# Side-chain replacements in a nanobody against DNA polymerase III subunit chi

The target is DNA polymerase III subunit chi from Echinimonadaceae.

Target sequence: MAASAHFVLMDQGNDEEQTEGSAPFALAAHLQLAATLCINYQQRGLKLHVLVDSAEQAEFIDDQLFAAPLEQFVPHAQSQFAPRYGAPVMISTSEPTNFVPLLINLSAKGPSNTVKCRHILDLVPTQTDLKQQARDRYRLYQSYGLAPTTGSEQQLPAFN

Starting nanobody sequence: EVQLVESGGGLVQPGGSLRLSCTTSTSISDILRMGWYRQAPGKQRELVASILINGKTRYADSMKGRFTISRDNARNTVFLEMNNLTTEDTAVYYCNANAVGRPVDVANYWGQGTQVTVSS

The two are predicted to dock like this:
């Protein structure tokens, strides 16, 4: 059972962008933010689970983390390749099987009410239909008994 | 503790080839990433090639397809095949591994290094 949920509103883009072709760029931006957050939070000592919708999204984040310079490399694995005891950063289309302090959500549906994490950090893409999905997740987390908060990329929680 | 033992360095003429080996004391299935780095005299250590647990490889741009990283999981060994060597490839080559312990914890391990010298 999670203890908190926080939504990150991305700075990029205009809420009015509903045109063809805008989705690939907007989607890549919040995947890149997720990779950056993995580096920053893991360097603070947090173990993470990144929940995505597809193998392609998982591969993108894996590639971004793999490309990092040696001093910024965070040990990570997609769940299908992970060692028996996992990795400090797990990337998966499924919820964590073992408890993690922080779940970064990129999935449309969001994690279940039985998710094995303490904190949910939910990334909100800039496209209007994806923002509506985030509003649906906000209501979903409220139905779990959480009181979700919202902030910008500059207002990221510390997550002790 | 993970120990890494490099071998295969030596003296080679320009245009020649070498194959470096790095044998690990633990199962490669517990290693999230292995890599080869090099340090030439007076320069900083730089990435040459790396390989993830999922088999993906990455090379420094300057290697221009001349180097190949591979692994043999059964022998707990990672290889670096180096072709068309030039004097600019002269360096100490180091094996590196990020391995997972219990509980989930990652340590960064380095080998002792093996000298590669490219000279006529």
């Amino acid at each position: 059972m999670a203890a908190s949920a926080h939504f990150v509103l991305m700075d990029q883009g205009n809420d009015e962008e509903q045109t063809e072709g805008s989705a690939p760029f907007a989607l890549a931006a919040h995947l890149q933010l997720a990779a950056t957050l993995c580096i920053n939070y893991q360097q603070r000592g947090l173990k993470l689970h990144v929940l995505v919708d597809s193998a392609e999204q998982a591969e993108f984040i894996d590639d971004q983390l793999f490309a990092a310079p040696l001093e910024q490399f965070v040990p990570h694995a997609q769940s299908q390749f992970a060692p028996r005891y996992g990795a400090p950063v797990m990337i998966s289309t499924s919820e964590p099987t073992n408890f993690v302090p922080l779940l970064i959500n990129l999935s449309a549906k969001g994690p279940s009410n039985t998710v094995k994490c303490r904190h949910i950090l939910d990334l909100v893409p800039t496209q209007t239909d994806l923002k509506q999905q985030a509003r649906d997740r906000y209501r979903l987390y409220q139905s779990y008994g959480l009181a979700p908060t919202t902030g910008s990329e500059q207002q990221l929680p510390a997550f002790n | 503790e993970v120990q890494l033992v490099e071998s295969g360095g030596g003296l080679v003429q320009p245009g020649g080839s070498l194959r470096l080996s790095c044998t690990t004391s633990t199962s490669i299935s517990d290693i999230l990433r292995m890599g080869w780095y090099r340090q030439a005299p007076g320069k900083q250590r730089e990435l040459v090639a790396s390989i993830l647990i999922n088999g993906k490889t990455r090379y420094a741009d300057s290697m221009k397809g001349r180097f190949t990283i591979s692994r043999d999981n059964a022998r707990n060994t990672v290889f670096l095949e180096m072709n068309n060597l030039t004097t600019e490839d002269t360096a100490v080559y180091y094996c590196n591994a990020n391995a997972v312990g219990r509980p989930v914890d990652v340590a960064n391990y380095w080998g002792q290094g093996t000298q590669v010298t490219v000279s006529s």

Every structure and effect described here is computed, and none has been measured.

1. What does Ser50Val/Asn54Met, in the binder's CDR2, do to the starting design? The predicted effect is strongly negative. Ser50 originally rests against target Phe66, and Asn54 against target Phe81. With both polar side chains made hydrophobic, no reliable pose emerges, so there are no new contacts to explain the loss. The starting design remains the running best.

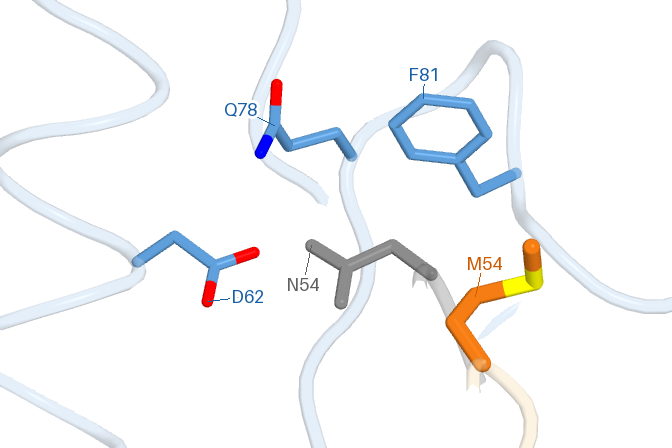
Asn54Met, with the old side chain gray, the new one orange, and target Asp62, Gln78 and Phe81 blue. The close-ups each come from a single predicted structure, whose polar contacts are dashed; the discussion ignores those that don't recur across predictions.

2. How does the binder fare with Arg33Gln/Leu52His? The predicted effect is positive, and both replacements carry forward. In CDR1, Gln33 keeps arginine's contact with target Phe73. In CDR2, His52 still lies against target Phe66 but also reaches target His76, hydrogen-bonding to its backbone. A ring that can both pack and hydrogen-bond plausibly helps, although neither replacement is tested alone.

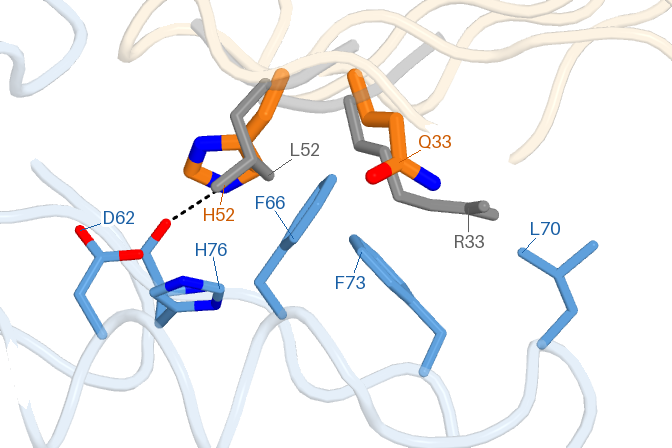
Leu52His and Arg33Gln with target Asp62, Phe66, Leu70, Phe73 and His76.

3. What follows from Ser29Val/Gly101Ile, in CDR1 and CDR3? A strongly negative predicted effect leaves the running best unchanged. Binder Ser29 only grazes target Pro83 and Arg84, as binder Gly101 does target Tyr85, yet the variant cannot be placed with confidence. Such light contacts do not explain this; branched side chains may disturb the loops' shapes.

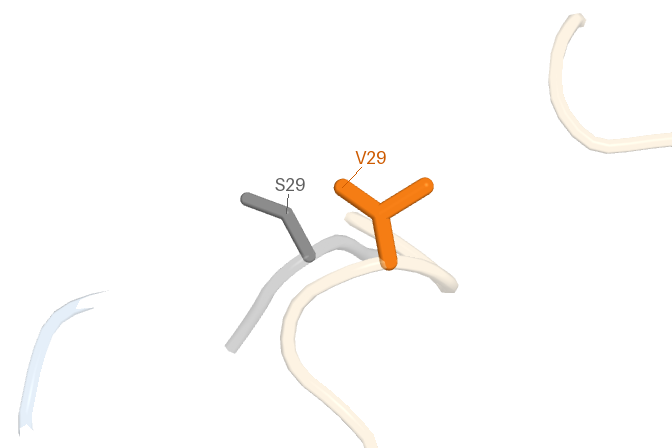
Ser29Val, with no target residue near enough to draw.

4. How does Asn54Ser/Arg58Lys/Asn98His/Val104Gly compare? Its predicted effect is positive, making it the running best. In CDR2, Lys58 hydrogen-bonds to the target backbone at Phe66 as well as Ala68, while Ser54 stays against target Phe81 but gives up a hydrogen bond to target Asp62. In CDR3, His98 keeps the contact with target Phe73. Gly104 merely brushes target Lys47, shedding valine's backbone hydrogen bond there and its packing against target Tyr85, Ala87 and Pro88. Binder Pro103 takes over from Arg102 against target Tyr85. The added lysine bond may help, but the gain belongs to the whole set.

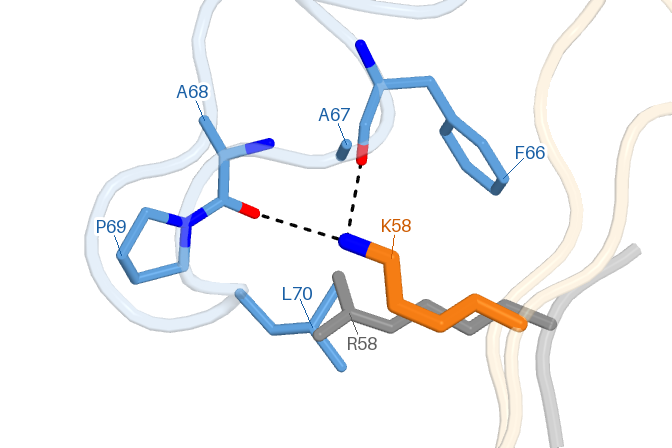
Arg58Lys beside the target stretch from Phe66 to Leu70.

5. What happens with Leu32Pro/Ser54Leu/Arg102Tyr/Pro103Arg? The predicted effect is strongly negative, and the set is dropped. In the running best, Leu32 of CDR1 nestles against target Pro75, Pro83 and Ala87. Binder Ser54 meets target Phe81, and binder Pro103 and, faintly, Arg102 touch target Tyr85. The variant has no dependable pose. Proline might distort CDR1 and spoil its hydrophobic fit, though any of the four could contribute.

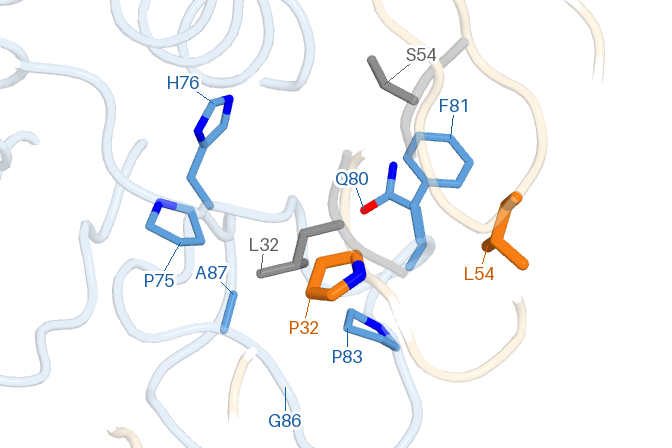
Leu32Pro and Ser54Leu amid target residues including Pro75, Phe81, Pro83 and Ala87.

6. What comes of Asp30Ser/Ser54Asn? The pair is discarded for a strongly negative predicted effect. In CDR1, Asp30 hydrogen-bonds to the backbone of target Arg84, whereas Ser30 only skims target Pro83. Binder Asn54 regains its bond to target Asp62, but binder Lys56 loses its salt bridge to that same residue. The new bond apparently fails to repay these losses.

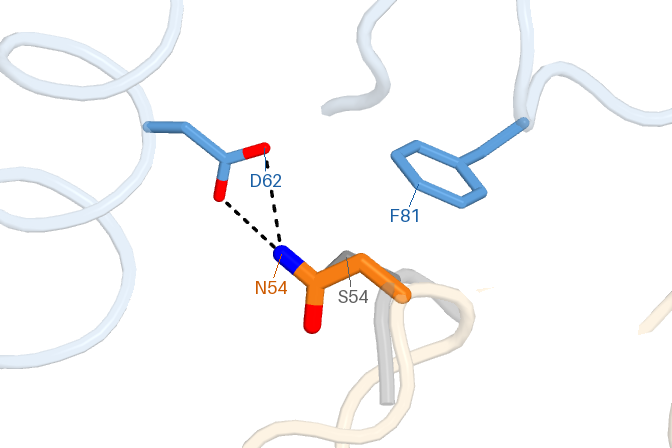
Ser54Asn with target Asp62 and Phe81.

7. Where does Asp30Met/His52Asp/Ser54Met/Pro103Asn lead? The predicted effect is strongly negative, so the running best stands. The replaced residues contact target Arg84, Phe66, His76, Phe81 and Tyr85, and no trustworthy pose shows what survives. One possible cause is that binder Asp52 removes a well-connected ring and brings negative charge toward an acidic target helix.

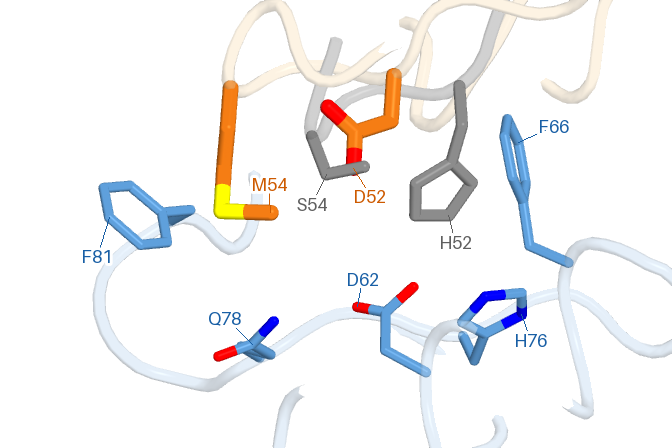
His52Asp and Ser54Met with target Asp62, Phe66, His76, Gln78 and Phe81.

8. What does His98Asn/Gly104Ser do in CDR3? Its predicted effect is negative, and it is not kept. Ser104 gains packing and a hydrogen bond with target Lys47, and binder Arg102 displaces Pro103 at target Tyr85. Asn98, however, loses histidine's contact with target Phe73, suggesting that this ring-to-ring packing outweighs the additions.

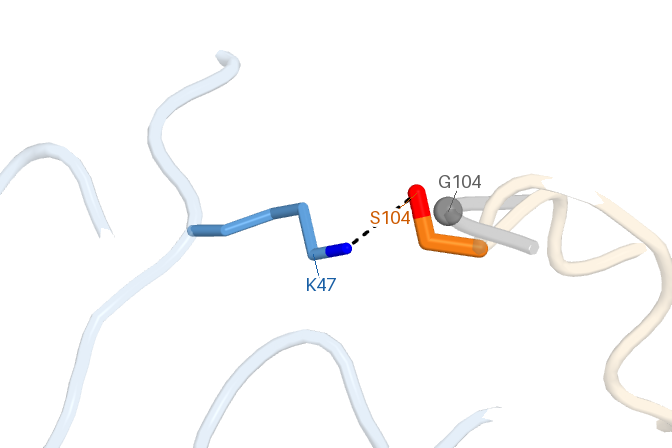
Gly104Ser beside target Lys47.

9. How does the binder respond to Gln33Val/His52Val/Thr57Tyr/Val106Ile? The predicted effect is strongly negative, and nothing carries forward. Val52 still touches target Phe66 but loses all of histidine's links to target His76, and Val33 keeps target Phe73 while leaving Phe66. Tyr57, replacing a marginal CDR2 residue, finds no lasting partner. In CDR3, Ile106 meets target Pro75 and Pro88 as valine does. The lost hydrogen bonds to target His76 are a likely, though unisolated, cause.

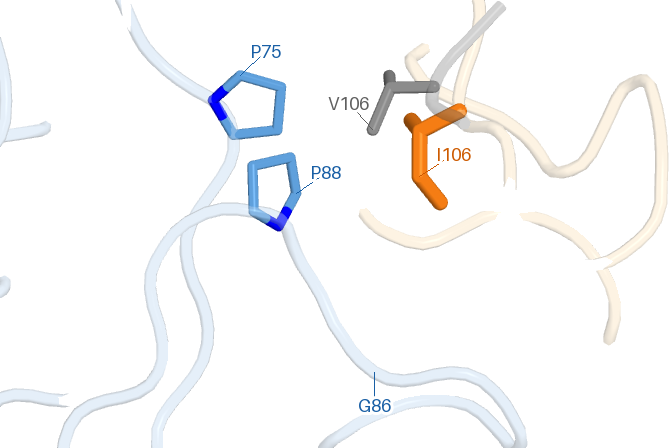
Val106Ile with target Pro75, Gly86 and Pro88.

10. What is the result of Leu32Trp/Gln33Glu/Pro103Leu/Val106Tyr? A negative predicted effect keeps the running best in place. Trp32 adds contacts with target His76 and Pro88, Glu33 retains glutamine's partners, and binder Trp110 reaches target Leu70. But Tyr106 trades target Pro88 for Phe73, Leu103 leaves target Tyr85, and binder Ile53 leaves target Phe81. The extra bulk seems to shift the fit without improving it.

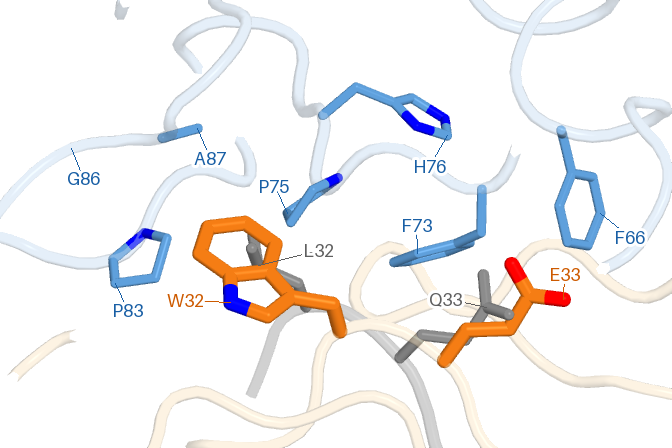
Leu32Trp and Gln33Glu among target residues including Phe66, Phe73, Pro75 and His76.

11. How does Asp30Ala/Leu32Arg/Lys56Leu/Val100Asn turn out? The predicted effect is strongly negative, and the variant is set aside. In CDR2, Lys56 forms salt bridges with target Glu59, Asp62 and Asp63, which leucine cannot do. Arg32 brings charge to a hydrophobic patch, and Ala30 lacks aspartate's hydrogen-bonding group; Val100 in CDR3 has only glancing contacts to lose. Without a reliable pose, these explanations remain inferences.

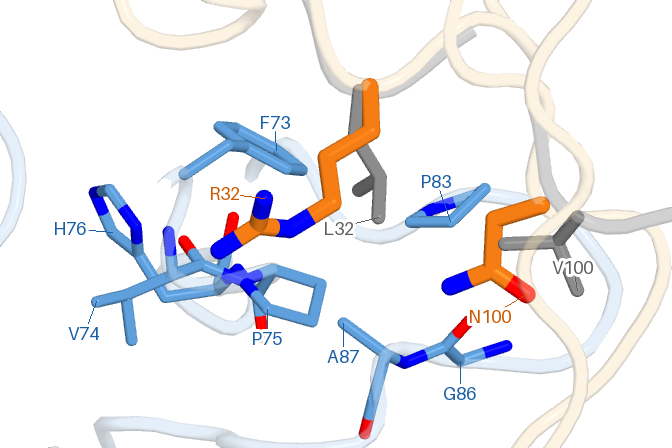
Leu32Arg and Val100Asn laid onto the earlier design's pose, near target Phe73, Pro75, Pro83 and Ala87.

12. What does Gly101Thr/Pro103Ser bring to CDR3? The predicted effect is positive, and the pair joins the running best. Thr101 just brushes target Tyr85, while Ser103 exchanges proline's packing there for a hydrogen bond from its own backbone to target Lys47. Binder Arg102 now lies against target Tyr85, and binder Asp105 forms a salt bridge with target Lys47. Removing proline may let the loop settle toward that lysine.

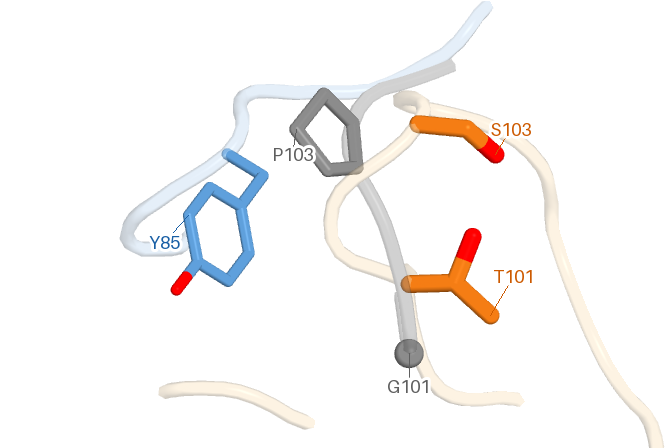
Pro103Ser and Gly101Thr with target Tyr85.

13. And Ser54Thr/Lys58His, in CDR2? Here the predicted effect is strongly negative, and neither is retained. Thr54 touches target Phe81 as serine does. His58 stays against target Phe66 but loses both hydrogen bonds to the target backbone at Phe66 and Ala68, perhaps because it lacks lysine's flexible reach.

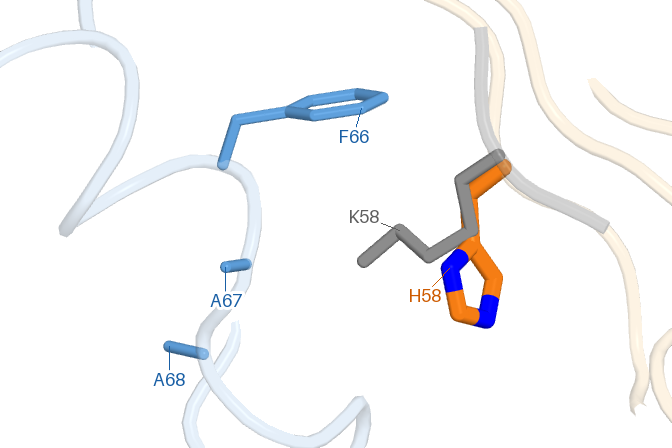
Lys58His with target Phe66, Ala67 and Ala68.

14. What happens under Asp30Arg/Ile53Leu/Ser54Pro/Lys56Ile? The running best stays, as the predicted effect is strongly negative. Binder Asp30 by now forms a salt bridge with target Arg84, which arginine would be expected to repel. Ile56 cannot pair with the acidic target helix, and the other two replacements alter CDR2 where it meets target Phe81. No convincing pose is available to separate these possibilities.

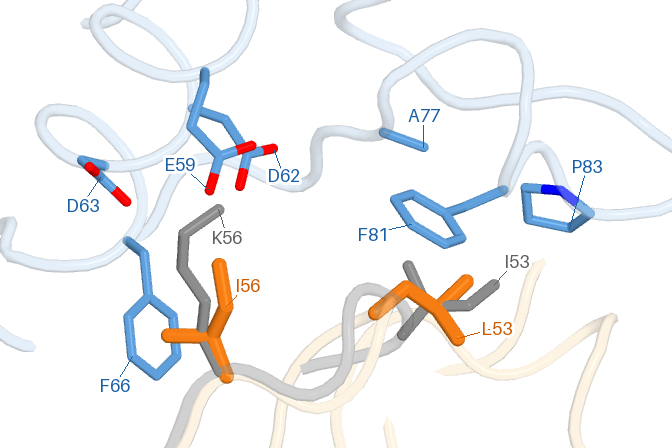
Lys56Ile and Ile53Leu laid onto the earlier design's pose, near target Glu59, Asp62, Asp63 and Phe81.

15. How does Ser54Asn/Arg102Glu fare? The predicted effect is roughly neutral, and the running best is unchanged. Asn54 adds a hydrogen bond to target Asp62 and Glu102 adds one to target Tyr85, each keeping its packing, with no evident benefit. This hints that Asp30Ser is the costlier replacement in round 6, although the backgrounds differ.

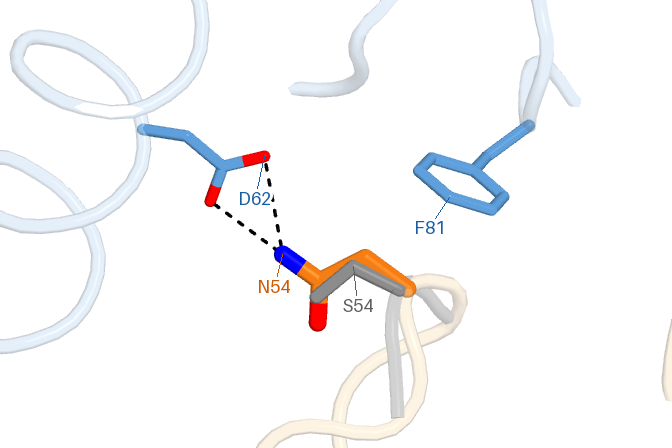
Ser54Asn beside target Asp62 and Phe81.

16. What does Leu32His/Ile53Leu/Thr101Asp/Val106Ile yield? A strongly negative predicted effect rules it out. His32 hydrogen-bonds to the backbone of target Gly86 but loses leucine's contact with target Ala87. The other three keep their partners, yet binder Val100 leaves target Pro83, and binder Asp105 loses its salt bridge to target Lys47. Poorer hydrophobic packing and a disturbed CDR3 may both contribute.

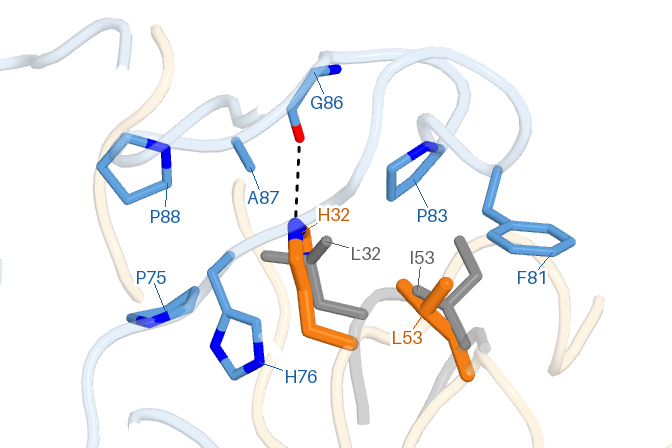
Leu32His and Ile53Leu among target residues including Pro75, Phe81, Pro83 and Gly86.

17. What does Ser50Thr/Ser54Arg do in CDR2? The predicted effect is negative, and the pair is not adopted. Arg54 gains salt bridges with target Glu59 and Asp62, and binder Arg102 gains a hydrogen bond to target Tyr85. Meanwhile Thr50 loses a faint contact with target Phe66, binder His52 loses its bond to the backbone of target His76, and binder Ile53 leaves target Phe81. The larger side chains may push their neighbours out of position.

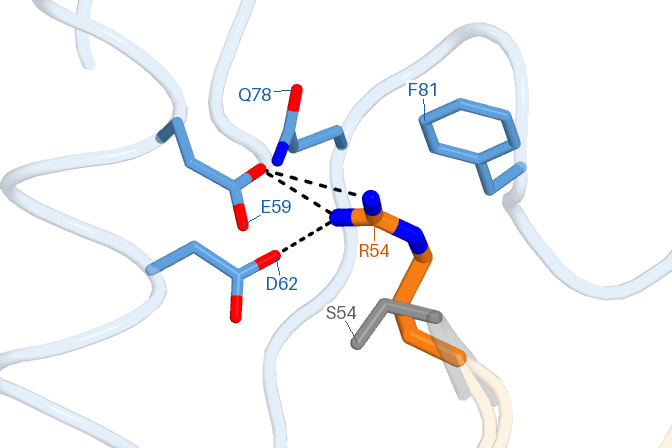
Ser54Arg with target Glu59, Asp62, Gln78 and Phe81.

The overall best is the design from round 12, carrying Arg33Gln/Leu52His/Asn54Ser/Arg58Lys/Asn98His/Gly101Thr/Pro103Ser/Val104Gly. Relative to the start, the predicted effect is strongly positive, and the interface is modelled with confidence.

Final nanobody sequence: EVQLVESGGGLVQPGGSLRLSCTTSTSISDILQMGWYRQAPGKQRELVASIHISGKTKYADSMKGRFTISRDNARNTVFLEMNNLTTEDTAVYYCNAHAVTRSGDVANYWGQGTQVTVSS

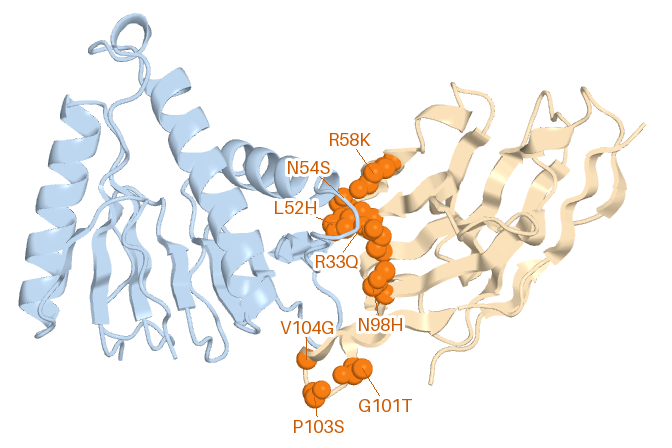
The final complex, with the target pale blue, the binder pale orange and side chains that differ from the start as orange spheres.

What does this target want from a binder? Since the replacements come in groups, each preference is an inference. In CDR2, the predictions favor His52 packing and hydrogen-bonding at target His76, Lys56 facing target Glu59, Asp62 and Asp63, and Lys58 reaching the target backbone at Phe66 and Ala68. Hydrophobic Ile53 and small Ser54 suit target Phe81.

In CDR1, they favor acidic Asp30 beside target Arg84, aliphatic Leu32 against target Pro75, Pro83 and Ala87, and neutral Gln33 at target Phe73. In CDR3, they favor the His98 ring against that same phenylalanine, Val100 and Val106 on the target's prolines, and a loop that presents Arg102 to target Tyr85 and both Ser103 and Asp105 to target Lys47.

The predictions disfavor sets that remove the charges at binder positions 30 and 56, sacrifice the hydrogen bonds at 52 and 58, or put proline, polar or much larger residues at 32. Bulky side chains at 54 also appear only in losing variants, and new contacts tend not to pay when they dislodge those of their neighbours.